The target was a DNA polymerase IV (family X)-like protein from Herpetosiphon, possibly a single domain of it: MNNRAIAQILFNIATLLKRQNANPYRVRRYREVARAILRLRHSLTERALAGKALGINKLGASLTRKITVLAAQGQLDFYDDLCALLPPSQQRLLKIAGIGPILAERISQELGDVELATLLREAAYQRLTAIWGVGPQRADLIVSNMFPDDPPPPANAAHSARKSNIIYTQPTLWEYGQKAA

The starting design was a 69-residue minibinder: RRRRLTADDAFLFFLAGDEEGFKAALADIIAGDDEDEKRFLLSLAAEDDDFRSAIDDADEVFRRWLRRR

This is the structural model for those sequences.
Amino acid sequence: MNNRAIAQILFNIATLLKRQNANPYRVRRYREVARAILRLRHSLTERALAGKALGINKLGASLTRKITVLAAQGQLDFYDDLCALLPPSQQRLLKIAGIGPILAERISQELGDVELATLLREAAYQRLTAIWGVGPQRADLIVSNMFPDDPPPPANAAHSARKSNIIYTQPTLWEYGQKAA
Amino acid sequence: RRRRLTADDAFLFFLAGDEEGFKAALADIIAGDDEDEKRFLLSLAAEDDDFRSAIDDADEVFRRWLRRR
């Protein structure tokens, strides 16, 4: 699991805890640590697997354990338990890079809990682009993750060239910040 | 009645190069009444020059809002 994916999970935890009226210091702590992770120059997964210190300043024992588990195992029971309180449609959406709890809720409310999987690919795309905060790039990403066995229709070279502007925002979203941040 | 996008969303959209999501998150934060959220957005902009520049470039409304804060 790369640093950006770990950071997104911590941001998601903060948002879900805030919905449960958790202590504001706890919510802020998750957000601050997630931001710090995005600026690291080293891989947390590499350090966790090597048994090395994570290299995050002022990290408490609880967050150190959670981040080590996420980095080494790619899964955290605490996060899974928080997500389990959400409708299944939102749980699936949260697995998509760049889709946080707010967008997952908006998409679920627009499409209903079960309707996304029953829509034709193009109809799903059109419904998604109507949602505030979901543009063409995000809609393409969601559709690609929801319909993995139904790739976009093949296009001639001209059509593929026009879609190249979308590709750099879809498949590499979470790897971008790990290199430069 | 939908929940507003957060400063976390804005930052993740910025890192992803998702301009429409970024602008939507900024608009939600600025239009909202959550001062803790606005303060967190400002702290991100103070710590990340590229993020601050992205806010400045996104829309004149956001640029003016940032200057006033």

The site was rich in arginine. On one side, binder helices 1 and 3 met target Phe11, Arg31, Arg35 and Leu38. On the other, the binder's opening loop and first two helices reached target Ile102, Leu103, Arg106 and Arg138. All structures and outcomes here were computed, not measured in an experiment. Each step modified the best design so far, which I call the template.

Step 1, arginine 3 to glutamate with alanine 16 to serine, was predicted to be helpful. Binder Arg3 had paired with target Glu105 but sat near the positive Arg19. Glu3 reversed that arrangement, bridging to Arg19 while lying near Glu105. In helix 1, binder Ser16 added a hydrogen bond to target Arg138. Either change could explain the gain, and both entered the template.

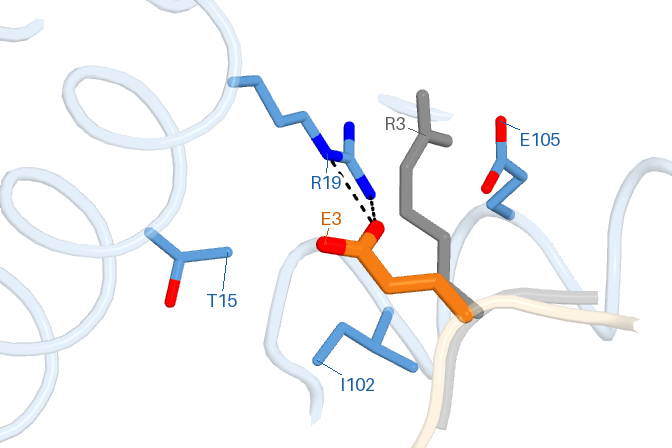
Arginine 3 to glutamate, with the old side chain gray, the new one orange, and target residues including Arg19 and Glu105 blue. These views use one predicted model apiece and draw its polar contacts as dashes; the text counts only contacts that most of the models share.

Step 2 combined serine 16 to glutamate, aspartate 18 to glutamine and serine 43 to glutamate, and was predicted to be very harmful. Binder Ser16 and Asp18 had engaged target Arg138, while Ser43 had hydrogen-bonded to target Arg35. The variant could not be placed reliably, so putting acids near arginines was evidently not enough.

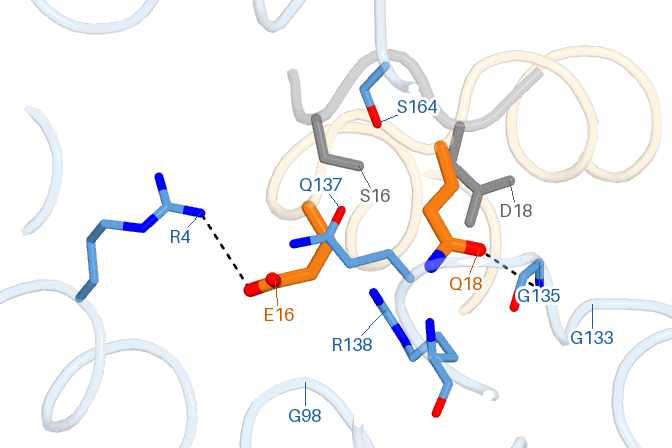
Serine 16 to glutamate and aspartate 18 to glutamine, near target Arg4, Gln137 and Arg138.

In step 3, leucine 5 to alanine and aspartate 18 to arginine were predicted to be harmful. No dependable pose emerged. Alanine probably gave up some of the opening loop's packing against target Ile102 and Arg106, and binder Arg18 may have been repelled by target Arg138, formerly a salt-bridge partner.

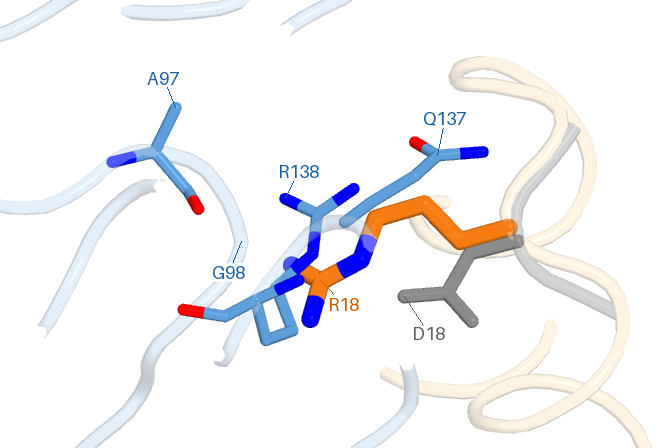
Aspartate 18 to arginine, overlaid on the earlier pose beside target Gln137 and Arg138.

The prediction for step 4, glutamate 3 to aspartate with alanine 54 to arginine, was helpful, and this became the template. The shorter acid kept the salt bridge to target Arg19 and gained a backbone hydrogen bond to Arg106, while binder Leu5 regained contact with target Leu103. Position 54, in helix 4, had no lasting target contact before or after, so any contribution was presumably indirect.

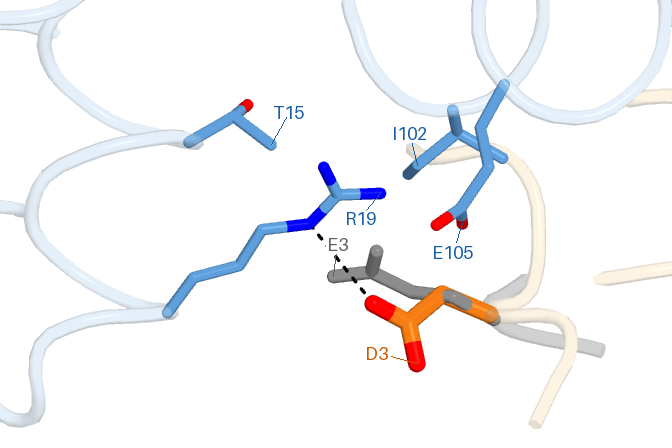
Glutamate 3 to aspartate, with target Arg19, Ile102 and Glu105.

Step 5 changed leucine 12 to methionine, phenylalanine 40 to tyrosine and leucine 44 to aspartate, a set predicted to be strongly harmful. Binder Tyr40 and Asp44 made new polar contacts with target Arg35. However, the pose shifted, binder residue 12 left target Phe11 for Gly98 and Gly100, and binder Leu5 lost target Ile102 and Leu103. The lost hydrophobic packing may have outweighed the polar gains.

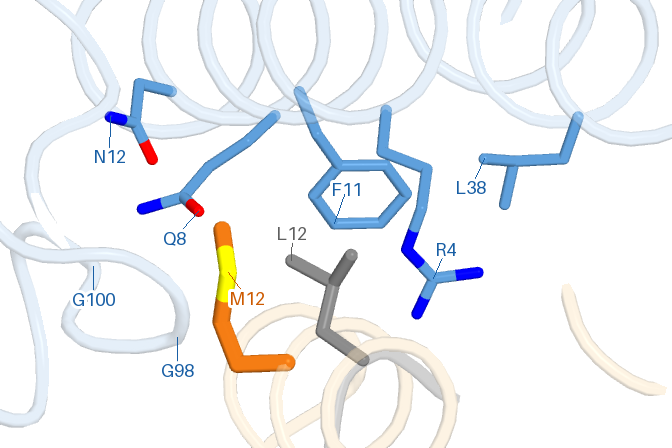
Leucine 12 to methionine, among target Gln8, Phe11, Gly98 and Gly100.

Glycine 17 to glutamine and phenylalanine 40 to leucine, in step 6, were predicted to be harmful. The binder adopted another pose, with its loop residue Gln17 against target Leu103 and Arg106. Binder Phe40 had rested on target Arg31 and Arg35, whereas Leu40 held no steady contact. A flat ring may suit those arginines better.

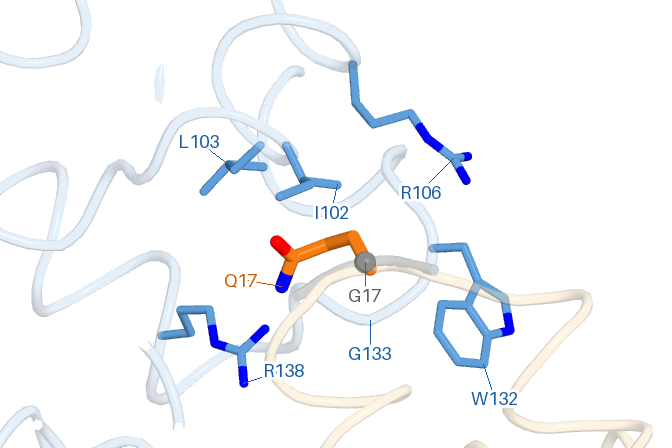
Glycine 17 to glutamine near target Leu103 and Arg106, with the old binder overlaid on the new pose.

Step 7, arginine 2 to glutamine plus leucine 15 to tyrosine, came out as very harmful in the prediction. Binder position 2 made no stable contact in either form. Leu15 had touched target Arg4 and Leu38, but Tyr15 lay by target Gln8, Gly98 and Gly100 in a different pose, suggesting that the ring fitted the original arrangement poorly.

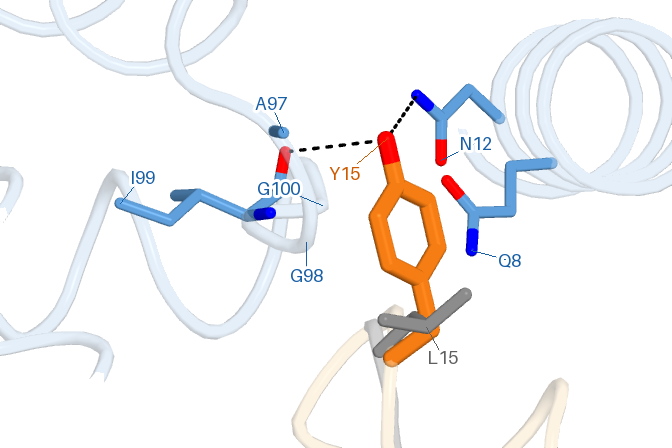
Leucine 15 to tyrosine near target Gln8, Gly98 and Gly100, with the old binder overlaid on the new pose.

Step 8 brought phenylalanine 11 to arginine, leucine 12 to tyrosine and alanine 27 to leucine, and was predicted to be severely harmful. The original residues had packed against target Leu38, Gln8 and Phe11, and Trp132, respectively. Extra charge and bulk may have disrupted that fit, though there was no trustworthy pose to check.

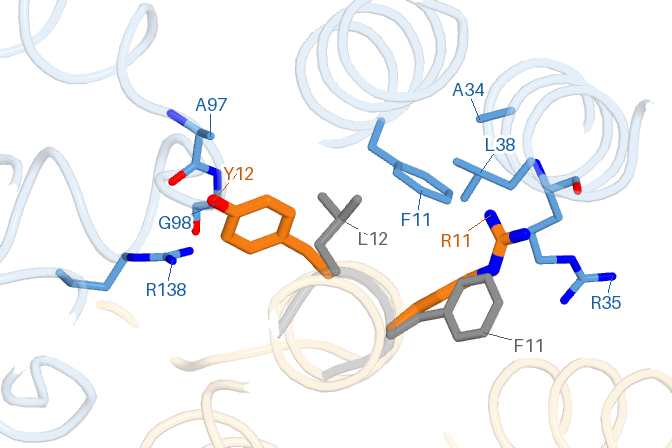
Leucine 12 to tyrosine and phenylalanine 11 to arginine, overlaid on the earlier pose near target Phe11 and Leu38.

For step 9, alanine 7 to leucine with glycine 21 to proline was predicted to be very harmful. These small residues had only grazed target Arg31 and Gly133, and the variant's placement was uncertain, so contacts explained little. Proline could have distorted helix 2, or leucine crowded the interface.

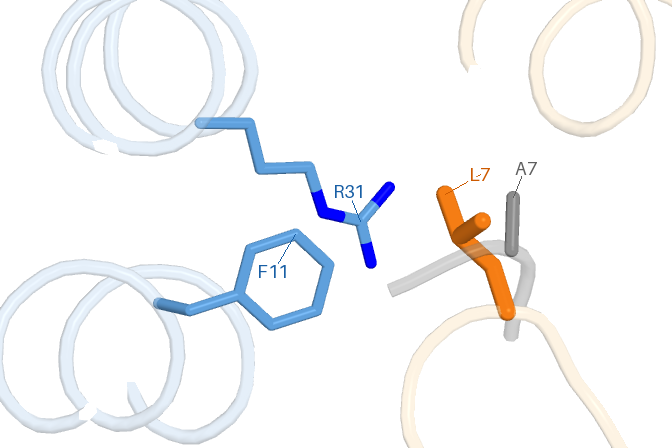
Alanine 7 to leucine, beside target Phe11 and Arg31.

Step 10 made aspartate 3 to glutamate, aspartate 8 to glutamate and arginine 39 to tyrosine substitutions, which were predicted to be helpful and were carried forward. The longer acids kept their salt bridges to target Arg19 and Arg31, and binder position 39 stayed off the interface. As the pose shifted, binder Leu12 reached target Arg4, while Leu15 lost target Leu38 and its backbone hydrogen bond to target Arg4. These contacts did not clearly explain the gain.

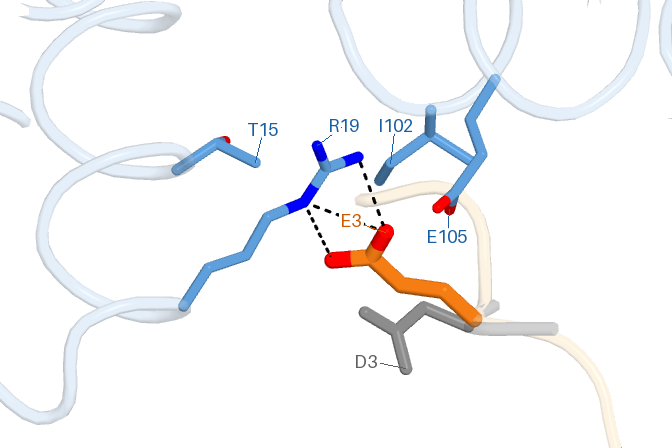
Aspartate 3 to glutamate near target Arg19 and Ile102, with the old binder overlaid on the new pose.

Arginine 4 to glycine, glutamate 8 to leucine and serine 43 to proline made up step 11, predicted to be strongly harmful. No convincing complex resulted. Binder Arg4 had been peripheral, but leucine could not replace Glu8's salt bridge to target Arg31. Proline removed the hydroxyl available to target Arg35 and may also have bent helix 3.

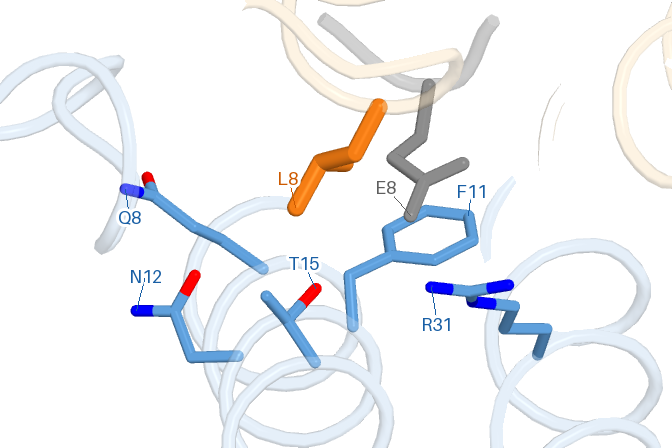
Glutamate 8 to leucine, with target Phe11, Thr15 and Arg31.

Step 12, leucine 12 to serine and aspartate 18 to valine, was predicted to be highly harmful. Binder Leu12 had leaned on target Arg4, and Asp18 had paired with target Arg138. The pose was unresolved, but losing a hydrophobic side chain from the contact face of helix 1 was one plausible cause.

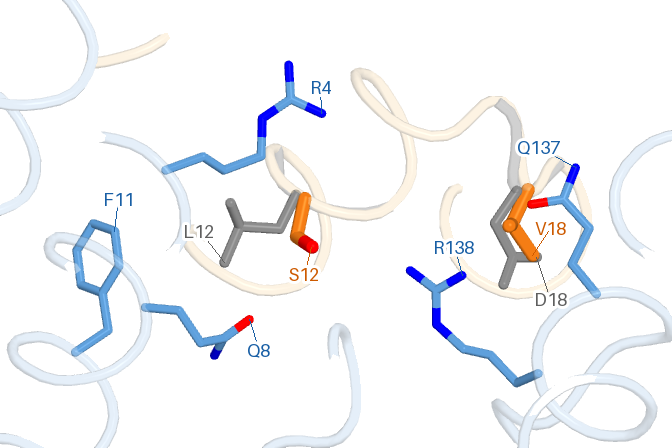
Leucine 12 to serine and aspartate 18 to valine, overlaid on the earlier pose near target Arg4 and Arg138.

In step 13, glutamate 8 to aspartate, glutamate 47 to tyrosine and isoleucine 55 to glutamine were predicted to be very harmful. The binder docked differently: its residue 8 moved from target Phe11 and Arg31 to Arg35 and Arg39, the former partners of binder Glu47, while Tyr47 met target Lys163. Earlier templates had tolerated Asp8, which cast suspicion on the lost charge at 47 or a folding effect at the noncontacting position 55.

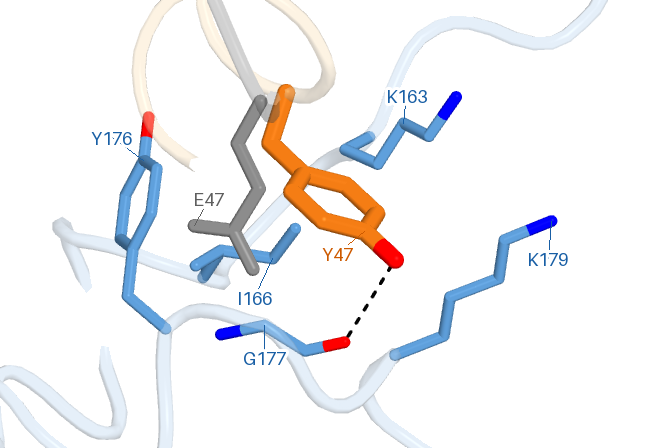
Glutamate 47 to tyrosine near target Lys163, with the old binder overlaid on the new pose.

Step 14 tried glutamate 3 to aspartate, leucine 15 to histidine and arginine 69 to lysine, with a harmful predicted effect. In a new pose, binder His15 hydrogen-bonded to target Gly100 and Arg138, Asp3 lost target Arg19, and binder position 69 remained unengaged. As with tyrosine, a ring at position 15 accompanied a rearranged complex.

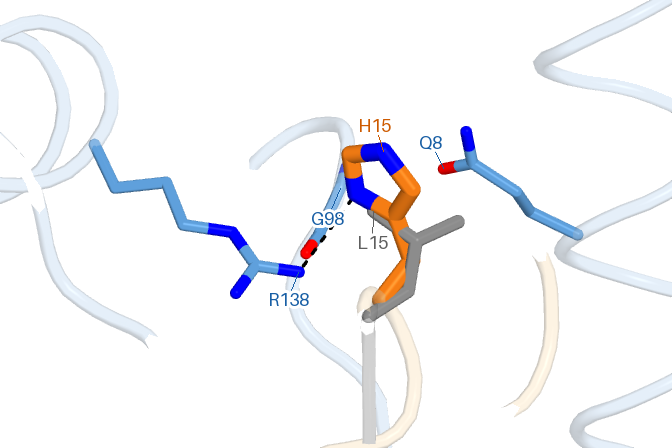
Leucine 15 to histidine near target Gln8, Gly98 and Arg138, with the old binder overlaid on the new pose.

Arginine 4 to lysine, leucine 26 to alanine and aspartate 28 to serine, in step 15, were predicted to be strongly harmful. Binder Asp28 had formed a salt bridge with target Arg106 and a hydrogen bond with Trp132, whereas Ser28 merely rested against Trp132 in a shifted pose. Binder position 4 stayed marginal. The missing acid was a likely cause, although trimming the noncontacting Leu26 might have loosened the binder's fold.

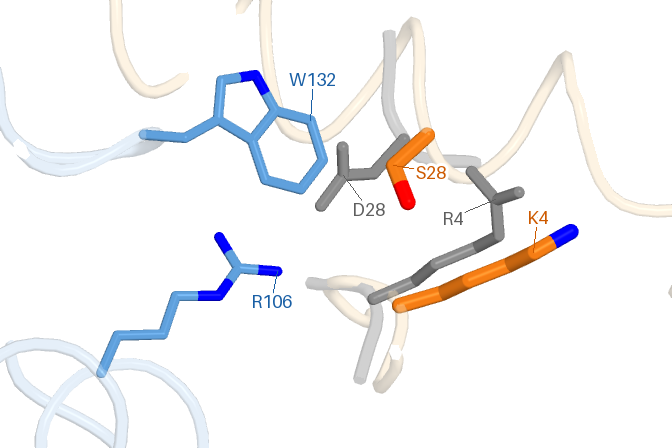
Aspartate 28 to serine and arginine 4 to lysine, with target Arg106 and Trp132.

Step 16 joined phenylalanine 13 to leucine, leucine 15 to alanine and aspartate 18 to methionine, and was predicted to be helpful, so all were kept. With a shift in pose, binder Leu13 packed against target Gly98 and Leu103, and Ala15 still touched target Arg4. Binder Met18 traded a salt bridge for packing against target Ile99 and Arg138, and binder Ser16 lost its hydrogen bond. A better nonpolar fit may have compensated for those losses.

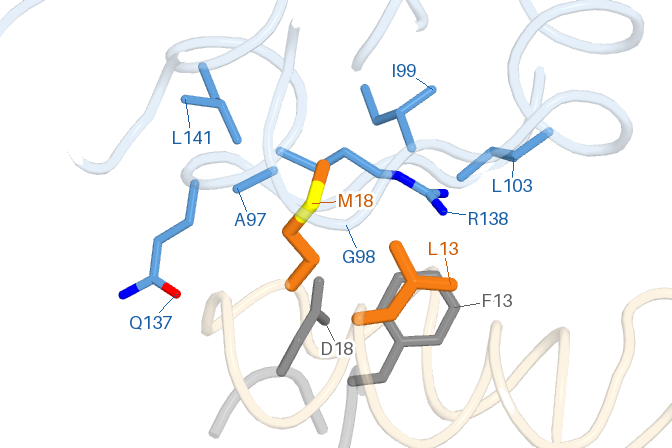
Aspartate 18 to methionine and phenylalanine 13 to leucine, among target Gly98, Ile99, Leu103 and Arg138.

That design was the best overall, predicted to be far better than the start and modelled with a confident interface: RRERLTAEDAFLLFASGMEEGFKAALADIIAGDDEDEKYFLLSLAAEDDDFRSRIDDADEVFRRWLRRR

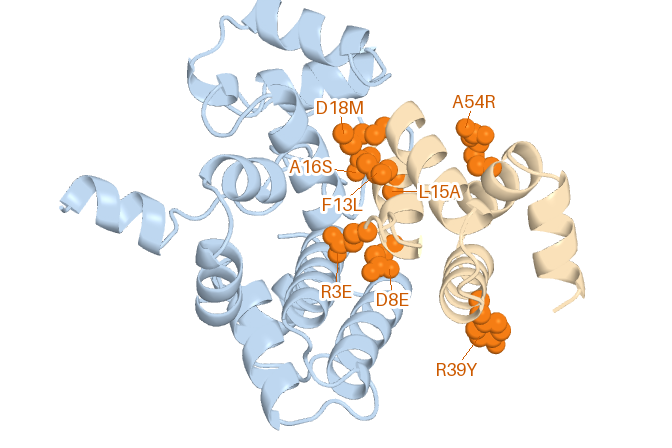
The final complex, with the target pale blue, the binder pale orange and side chains that differ from the start as orange spheres.

Overall, the predictions favored acids at binder positions 3, 8, 28, 37 and 47. Glu3 faced target Arg19, Glu8 and Glu37 faced Arg31, Asp28 faced Arg106, and Glu47 faced Arg39. They also favored nonpolar packing: binder Leu5 and Leu13 around target Leu103, binder Phe11 on target Leu38, Leu12 on target Arg4 and Gln8, and Phe40 and Leu44 along target Arg35, which binder Ser43 hydrogen-bonded. Position 18 accepted aspartate or, alongside smaller residues at 13 and 15, methionine.

The predictions disfavored rings at binder position 15, replacing Leu12, prolines within helices, a positive charge facing target Arg138, and removing the acids at 8, 28 or 47. Because every step changed several residues, each of these preferences remained an inference about predicted binding.